# Mutations in a minibinder against a chalcone isomerase domain-containing protein

The target is a chalcone isomerase domain-containing protein from Piscirickettsiaceae.

Target sequence: MFLTSKMSRFYAVMGLMAALIQPSWAQPSPSVTGITLDESVLAALPLRSQATATWLFIDVYKAALYAPQTSKAQSILDDSTPLKLKLCYLHKITKDEFVEAASKALPAKLTPSLQSAVNGLHQAYRDVKPDDCYQLSYSAQQGVVLSLNDVPVYQDKTPGFKALYFGIWLGKEPLSETVKETLLEPL

Starting binder sequence: QETFFSLMWRSQEALESEDGKKDKEKVRKVYDAVKKYKDDNEDNLDEEKKYFAEVALEKLEKLLNQ

Computed backbone of the complex, before any changes:
Amino acid sequence: MFLTSKMSRFYAVMGLMAALIQPSWAQPSPSVTGITLDESVLAALPLRSQATATWLFIDVYKAALYAPQTSKAQSILDDSTPLKLKLCYLHKITKDEFVEAASKALPAKLTPSLQSAVNGLHQAYRDVKPDDCYQLSYSAQQGVVLSLNDVPVYQDKTPGFKALYFGIWLGKEPLSETVKETLLEPL
Amino acid sequence: QETFFSLMWRSQEALESEDGKKDKEKVRKVYDAVKKYKDDNEDNLDEEKKYFAEVALEKLEKLLNQ
């Protein structure tokens, strides 16, 4: 008699889906668009903090920051620091609204290479529904990758792009000081 | 022409900043701008945007009546 009957019912309901779970050797890095994630580095990143972003007192998204356990707030944007920021939305947000929000926090003037990286990432935005998640991830090997619901949709290795784009949430002039402070407090 | 997103940012500033709360002329201008936008775009605003606009108008009106 196994005490896993509730777990078996969850696996039986999820188990028709979970019966498709392959051994680790059958689940390599996702490469849907030719983008290869640095999965060993990203998988090792612990959850360091969470925040809820509010707007007009309405919860808009939940943020989760993953970074090395030894990372400190002062160095989080360094190119030596792998980083993952997961943003799960509670409301419909259009791609144009993502671009508009990012533009409020980005510098008005950028080098041509950084402007090209921003333009490429912004062209990859799509509308989201409640429970859709964007993930912004970085390692020195992969560069910056934007993923929608765990599917990579944009990659850019331009020097300075990590600090620039993660700076929207974590930089000197972030989109929300409250979100930044909440995400960085435990570091 | 001012966007929906810009109007909601102005609404949040008016509702949350100490200076914004004290400046009823600024609050009235934001209220009028959101109301006009909502009325002019009623057929083009989805239910999510209508909800945000309604919350903004309710809170701005409450602030104006203090």

All structures and binding effects described here are computed, and confirming them would take experiments.

## 1. Tyr51 to Ala

Tyr51, in helix 4 of the binder, rests against the target's Ile58. Mutation to Ala is predicted to diminish binding, and the starting design remains the parent sequence. The variant cannot be placed reliably on the target. A methyl group probably covers too little of the hydrophobic Ile58.

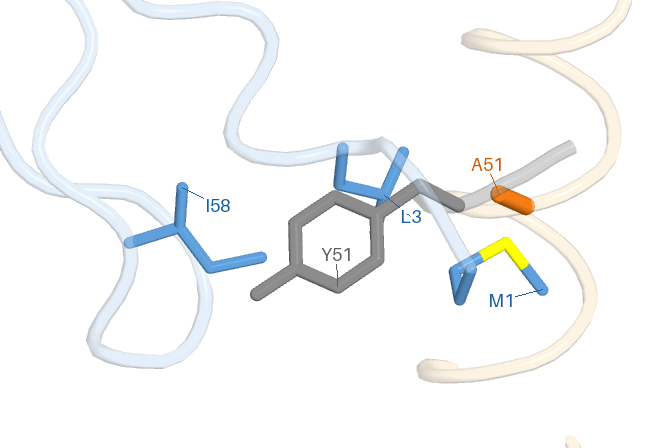
Tyr51 to Ala near target Met1, Leu3 and Ile58, with the old side chain gray, the new one orange and target residues blue. In every panel, a dashed line is a polar contact in that particular model; a bond that most other predictions lack is treated as absent in the text.

## 2. Met8 to Leu

Binder Met8, in helix 1, lies against target Trp55 and Leu56. Leu leaves predicted binding about the same and is not kept. It retains both contacts and reaches target Ile58, while the binder shifts and its Thr3 trades a hydrogen bond to target Glu100 for one to Glu97. Either aliphatic side chain seems to suit this nonpolar patch.

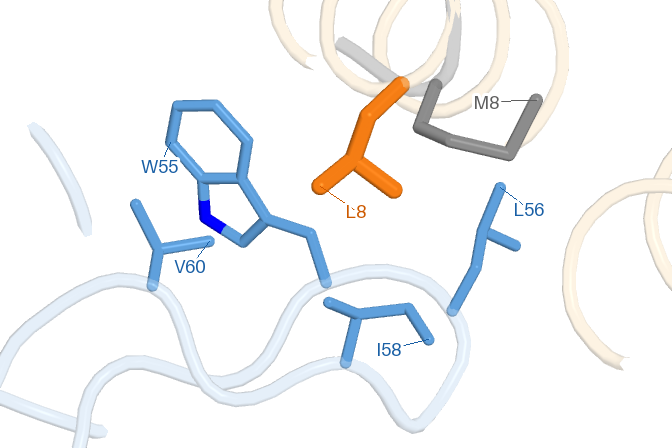
Met8 to Leu with target Trp55, Leu56, Ile58 and Val60, the old binder laid onto the new pose.

## 3. Phe5 to Leu and Tyr51 to Ser

Binder Phe5, in helix 1, contacts target Trp55, Glu100 and Ala101, while Tyr51 covers target Ile58. The double mutant is predicted to bind more weakly and is dropped. Its position on the target is uncertain. Losing either aromatic ring could reduce the buried surface, but this step cannot separate their effects.

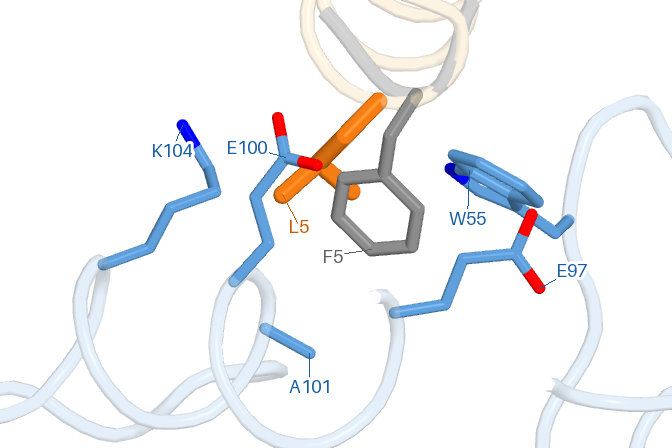
Phe5 to Leu with target Trp55, Glu97, Glu100, Ala101 and Lys104, the variant laid onto the parent's pose.

## 4. Gln12 to Met and Tyr51 to Asp

Binder Gln12, in helix 1, touches target Trp55 and hydrogen-bonds to the Leu56 backbone. Tyr51 sits on target Ile58. The pair of mutations is computed to be unfavorable and is discarded. In a shifted pose, Met12 touches Trp55 and Leu56 without the hydrogen bond, and Asp51 meets target Phe57 instead of Ile58. The lost bond or the charge beside nonpolar residues could be responsible.

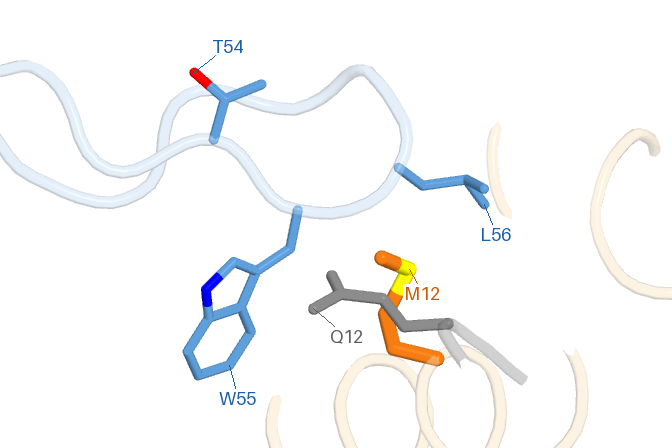
Gln12 to Met with target Thr54, Trp55 and Leu56.

## 5. Val55 to Ser

Binder Val55, in helix 4, contacts target Ile58. Ser is computed to be roughly neutral, so Val stays. The serine gives up Ile58 but hydrogen-bonds to the backbone of target Leu56, which may offset the lost packing.

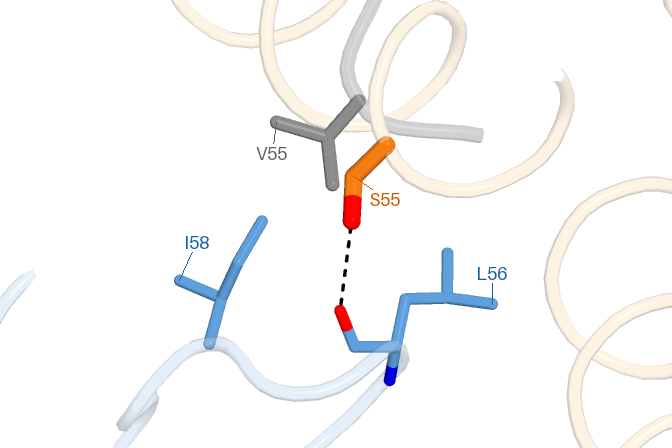
Val55 to Ser with target Leu56 and Ile58.

## 6. Phe52 to Tyr

Binder Phe52, in helix 4, nestles among target Trp55, Ile58, Val60 and His91. Tyr is predicted to diminish binding sharply and is rejected. No dependable binding pose emerges. This largely nonpolar site may have neither room nor a hydrogen-bonding partner for the added hydroxyl.

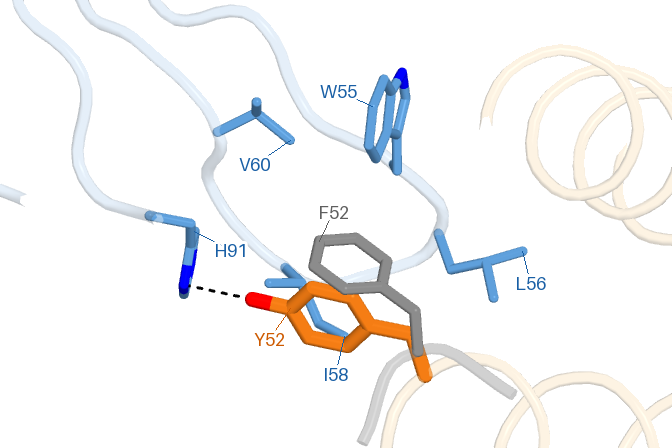
Phe52 to Tyr with target Trp55, Leu56, Ile58, Val60 and His91.

## 7. Phe52 to Asn

Asn replaces the same binder ring, which spans the target from Trp55 to His91. The variant is predicted to bind much more weakly, and Phe stays. The binding geometry is again unresolved. A small polar amide is probably a poor substitute for a ring among hydrophobic side chains.

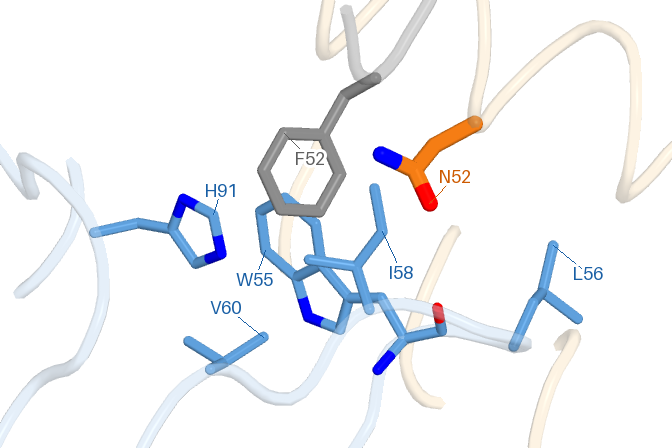
Phe52 to Asn with target Trp55, Leu56, Ile58, Val60 and His91.

## 8. Phe52 to Leu

This step puts an aliphatic side chain in place of the binder ring that contacts target Trp55, Ile58, Val60 and His91. The mutation is computed to be strongly unfavorable and is not kept. The variant has no well-defined placement, suggesting that the site needs the size and flat shape of Phe as well as its hydrophobicity.

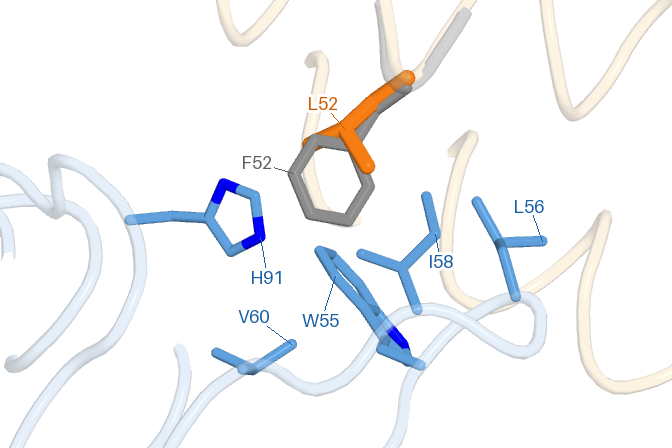
Phe52 to Leu with target Trp55, Leu56, Ile58, Val60 and His91, the variant laid onto the parent's pose.

## 9. Phe52 to Val and Lys59 to Ala

Binder Phe52 occupies the site described above, and Lys59, farther along helix 4, leans on target Phe57. Shortening both is predicted to diminish binding, so the parent sequence stands. Loss of the ring is a likely contributor. With the pose uncertain, it is unclear why the penalty is smaller than for the single Phe52 mutations.

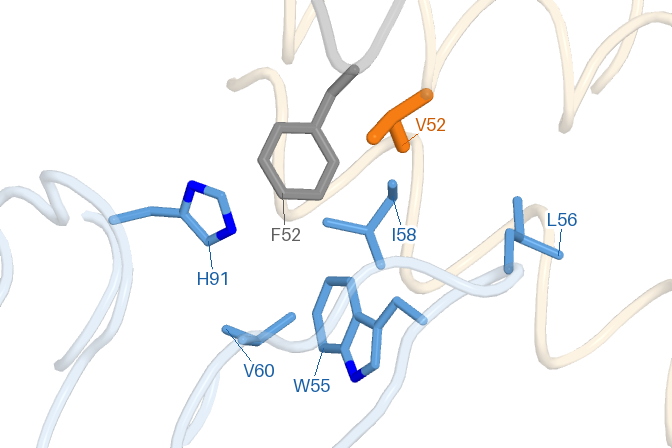
Phe52 to Val with target Trp55, Leu56, Ile58, Val60 and His91.

## 10. Gln12 to Asn

Binder Gln12 touches target Trp55 and hydrogen-bonds to the Leu56 backbone. Asn is predicted to boost binding, and this variant becomes the parent sequence. Asn12 preserves both interactions and also packs against Leu56. The shorter side chain may hold its amide closer to the target loop with less flexibility to lose.

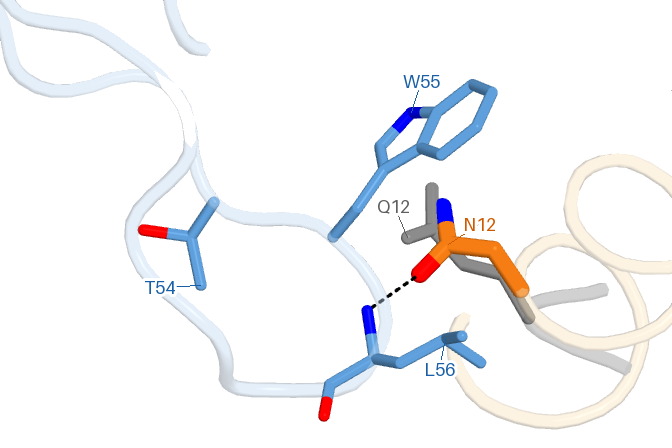
Gln12 to Asn with target Thr54, Trp55 and Leu56.

## 11. Val55 to Tyr

Binder Val55 lies against target Ile58. With Tyr here, the design is predicted to bind far more weakly, and the mutation is dropped. Tyr55 touches target Leu56 and Ile58, but binder Phe52 loses target Val60 and binder Lys59 loses target Phe57. The bulky, rigid ring may disturb the seating of helix 4.

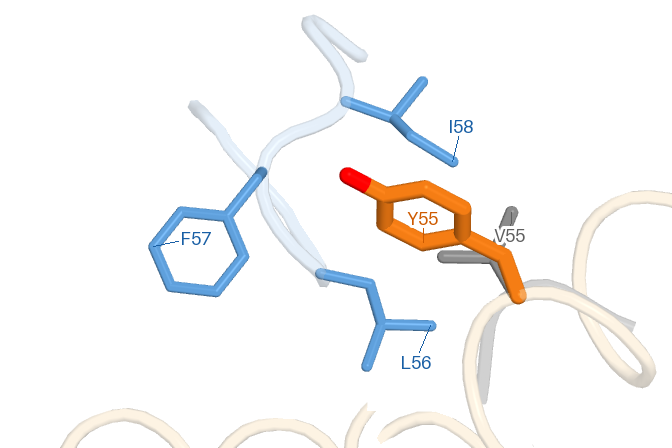
Val55 to Tyr with target Leu56, Phe57 and Ile58.

## 12. Trp9 to Tyr and Ala56 to Phe

Binder Trp9, in helix 1, contacts target Trp55, Lys104 and Leu175, and binder Ala56, in helix 4, touches target Leu56. The combination is computed to be highly unfavorable and is rejected. The modelled complex is unreliable. Tyr may cover less than the indole does, and Phe may crowd Leu56, but neither effect is isolated.

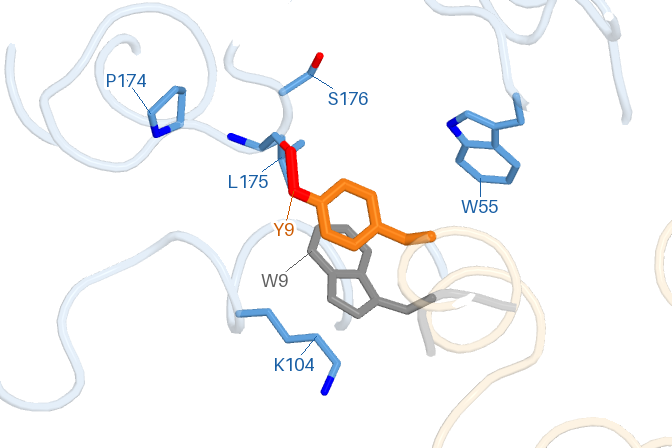
Trp9 to Tyr with target Trp55, Lys104, Pro174, Leu175 and Ser176.

## 13. Glu48 to Asp

Binder Glu48, in helix 4, hydrogen-bonds to target His91 and lies against both His91 and Lys92. The Asp variant is predicted to bind more tightly and becomes the parent sequence, carrying Asn12 with it. Asp48 keeps the His91 interactions and replaces the Lys92 packing with a hydrogen bond to that residue's backbone. The shorter reach appears to position the carboxylate better against this loop.

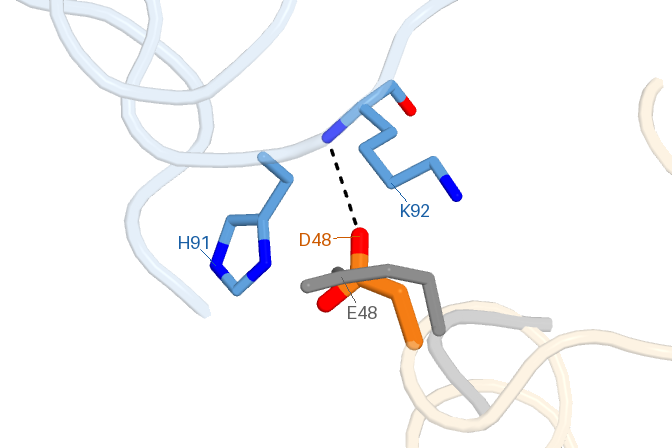
Glu48 to Asp with target His91 and Lys92.

## 14. Val55 to Arg

Arg replaces the binder valine that rests on target Ile58. Predicted binding is essentially unchanged, and Val is retained. Arg55 touches target Leu56 and Ile58 and hydrogen-bonds to the Leu56 backbone, while binder Asp48 loses its bond to the target Lys92 backbone. These changes may cancel, and flexibility could explain why Arg is tolerated where Tyr is not.

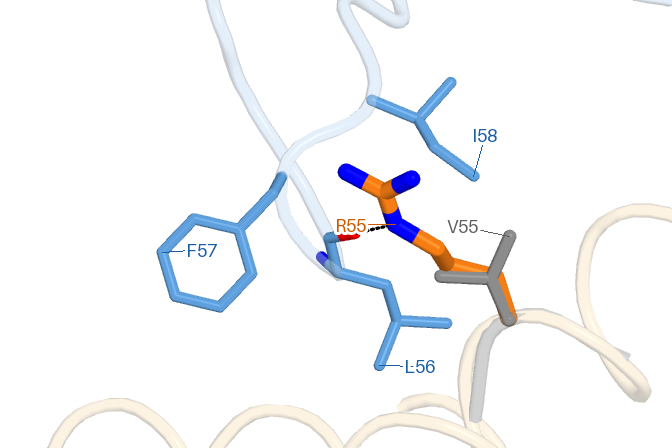
Val55 to Arg with target Leu56, Phe57 and Ile58.

## 15. Phe5 to Leu and Trp9 to Tyr

In the parent sequence, Phe5 and Trp9 both contact target Trp55 and Lys104. Phe5 also reaches target Glu100 and Ala101, and Trp9 reaches Leu175. Together the mutations are predicted to diminish binding greatly and are discarded. No trustworthy pose is found. Shrinking both side chains probably loosens the packing around Trp55, though the share of each is unknown.

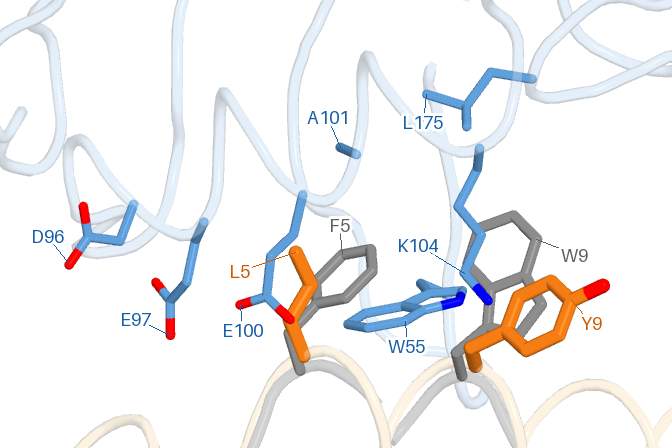
Phe5 to Leu and Trp9 to Tyr with target Trp55, Asp96, Glu97, Glu100, Ala101, Lys104 and Leu175, the variant laid onto the parent's pose.

## 16. Met8 to Tyr and Trp9 to Ser

Binder Met8 contacts target Trp55 and Leu56, while Trp9 spans target Trp55, Lys104 and Leu175. This variant is predicted to bind much more weakly and is not kept. Tyr8 touches only Trp55, and Ser9 makes no lasting contact. Elsewhere, binder Asn12 loses its packing against Leu56 and binder Asp46 its salt bridge to target Lys92, although other contacts form. Removing the indole is a plausible cause, but Tyr8 may contribute.

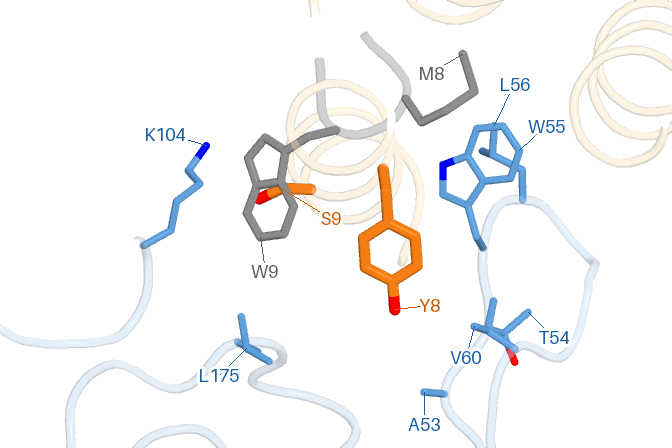
Met8 to Tyr and Trp9 to Ser with target Ala53, Thr54, Trp55, Leu56, Val60, Lys104 and Leu175.

## 17. Asp46 to Asn and Lys49 to Gln

Binder Asp46, in a loop, forms a salt bridge with target Lys92, and Lys49, in helix 4, forms another with target Glu97. Replacing both with amides is computed to be favorable, giving a new parent sequence. Asn46 only grazes target Lys92 and Thr94, while Gln49 hydrogen-bonds to Glu97. Binder Asp48 gains packing against Lys92 and Tyr51 against target His91, while binder Ala56 leaves target Leu56. The salt bridges may barely repay the cost of desolvating their charges, but neither mutation can be credited alone.

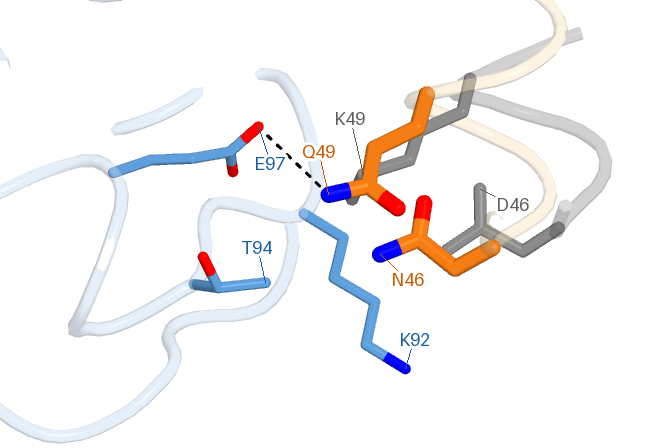
Asp46 to Asn and Lys49 to Gln with target Lys92, Thr94 and Glu97.

## 18. Trp9 to Ile

Binder Trp9 contacts target Trp55, Lys104 and Leu175. Ile is predicted to diminish binding severely, so the parent sequence is unchanged. Ile9 only brushes Trp55, and binder Leu15 loses its contact with target Phe57. This single mutation suggests that a compact hydrophobic side chain cannot span the surface the indole covers.

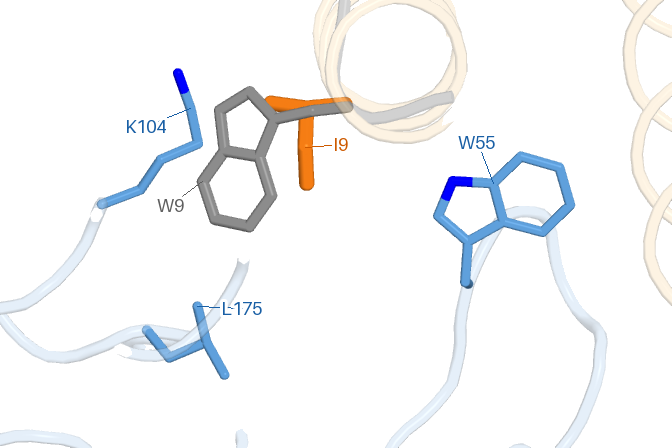
Trp9 to Ile with target Trp55, Lys104 and Leu175.

## The resulting design

The best design comes from step 17 and combines Gln12 to Asn, Asp46 to Asn, Glu48 to Asp and Lys49 to Gln. It is predicted to bind far more tightly than the starting design, with a confidently modelled interface.

Final binder sequence: QETFFSLMWRSNEALESEDGKKDKEKVRKVYDAVKKYKDDNEDNLNEDQKYFAEVALEKLEKLLNQ

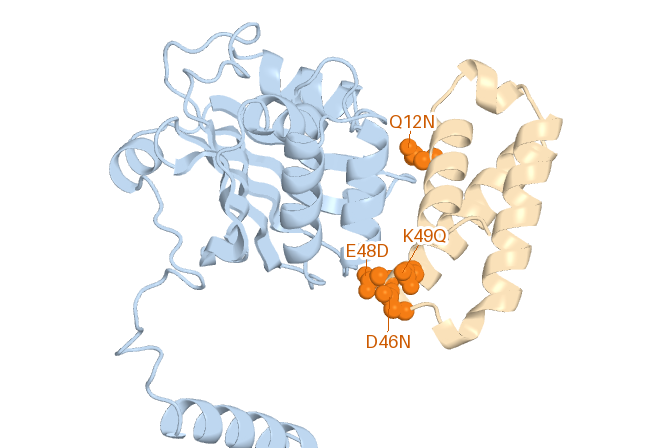
The final complex, with the target pale blue, the binder pale orange and side chains that differ from the start as orange spheres.

## What the predictions favor

The predictions favor aromatic binder side chains around the target's hydrophobic stretch from Trp55 to Val60. Phe52 sits among target Leu56, Ile58, Val60 and His91 in the final design, and Trp9 spans target Trp55, Lys104 and Leu175. Tyr51 is also worth keeping against target Ile58 and His91. Phe5 appears useful beside target Trp55, though it is never mutated alone.

At the polar contacts, the predictions favor short side chains that reach the target backbone: binder Asn12 for Leu56, and Asp48 for Lys92 as well as neighboring His91. Neutral amides at binder positions 46 and 49 are preferred, as a pair, to the original salt bridges. Binder position 8 accepts Met or Leu, and position 55 accepts Val, Ser or Arg.

The changes to avoid are smaller side chains at binder positions 9, 51 and 52, an added hydroxyl on Phe52, and a bulky ring such as Tyr at binder position 55.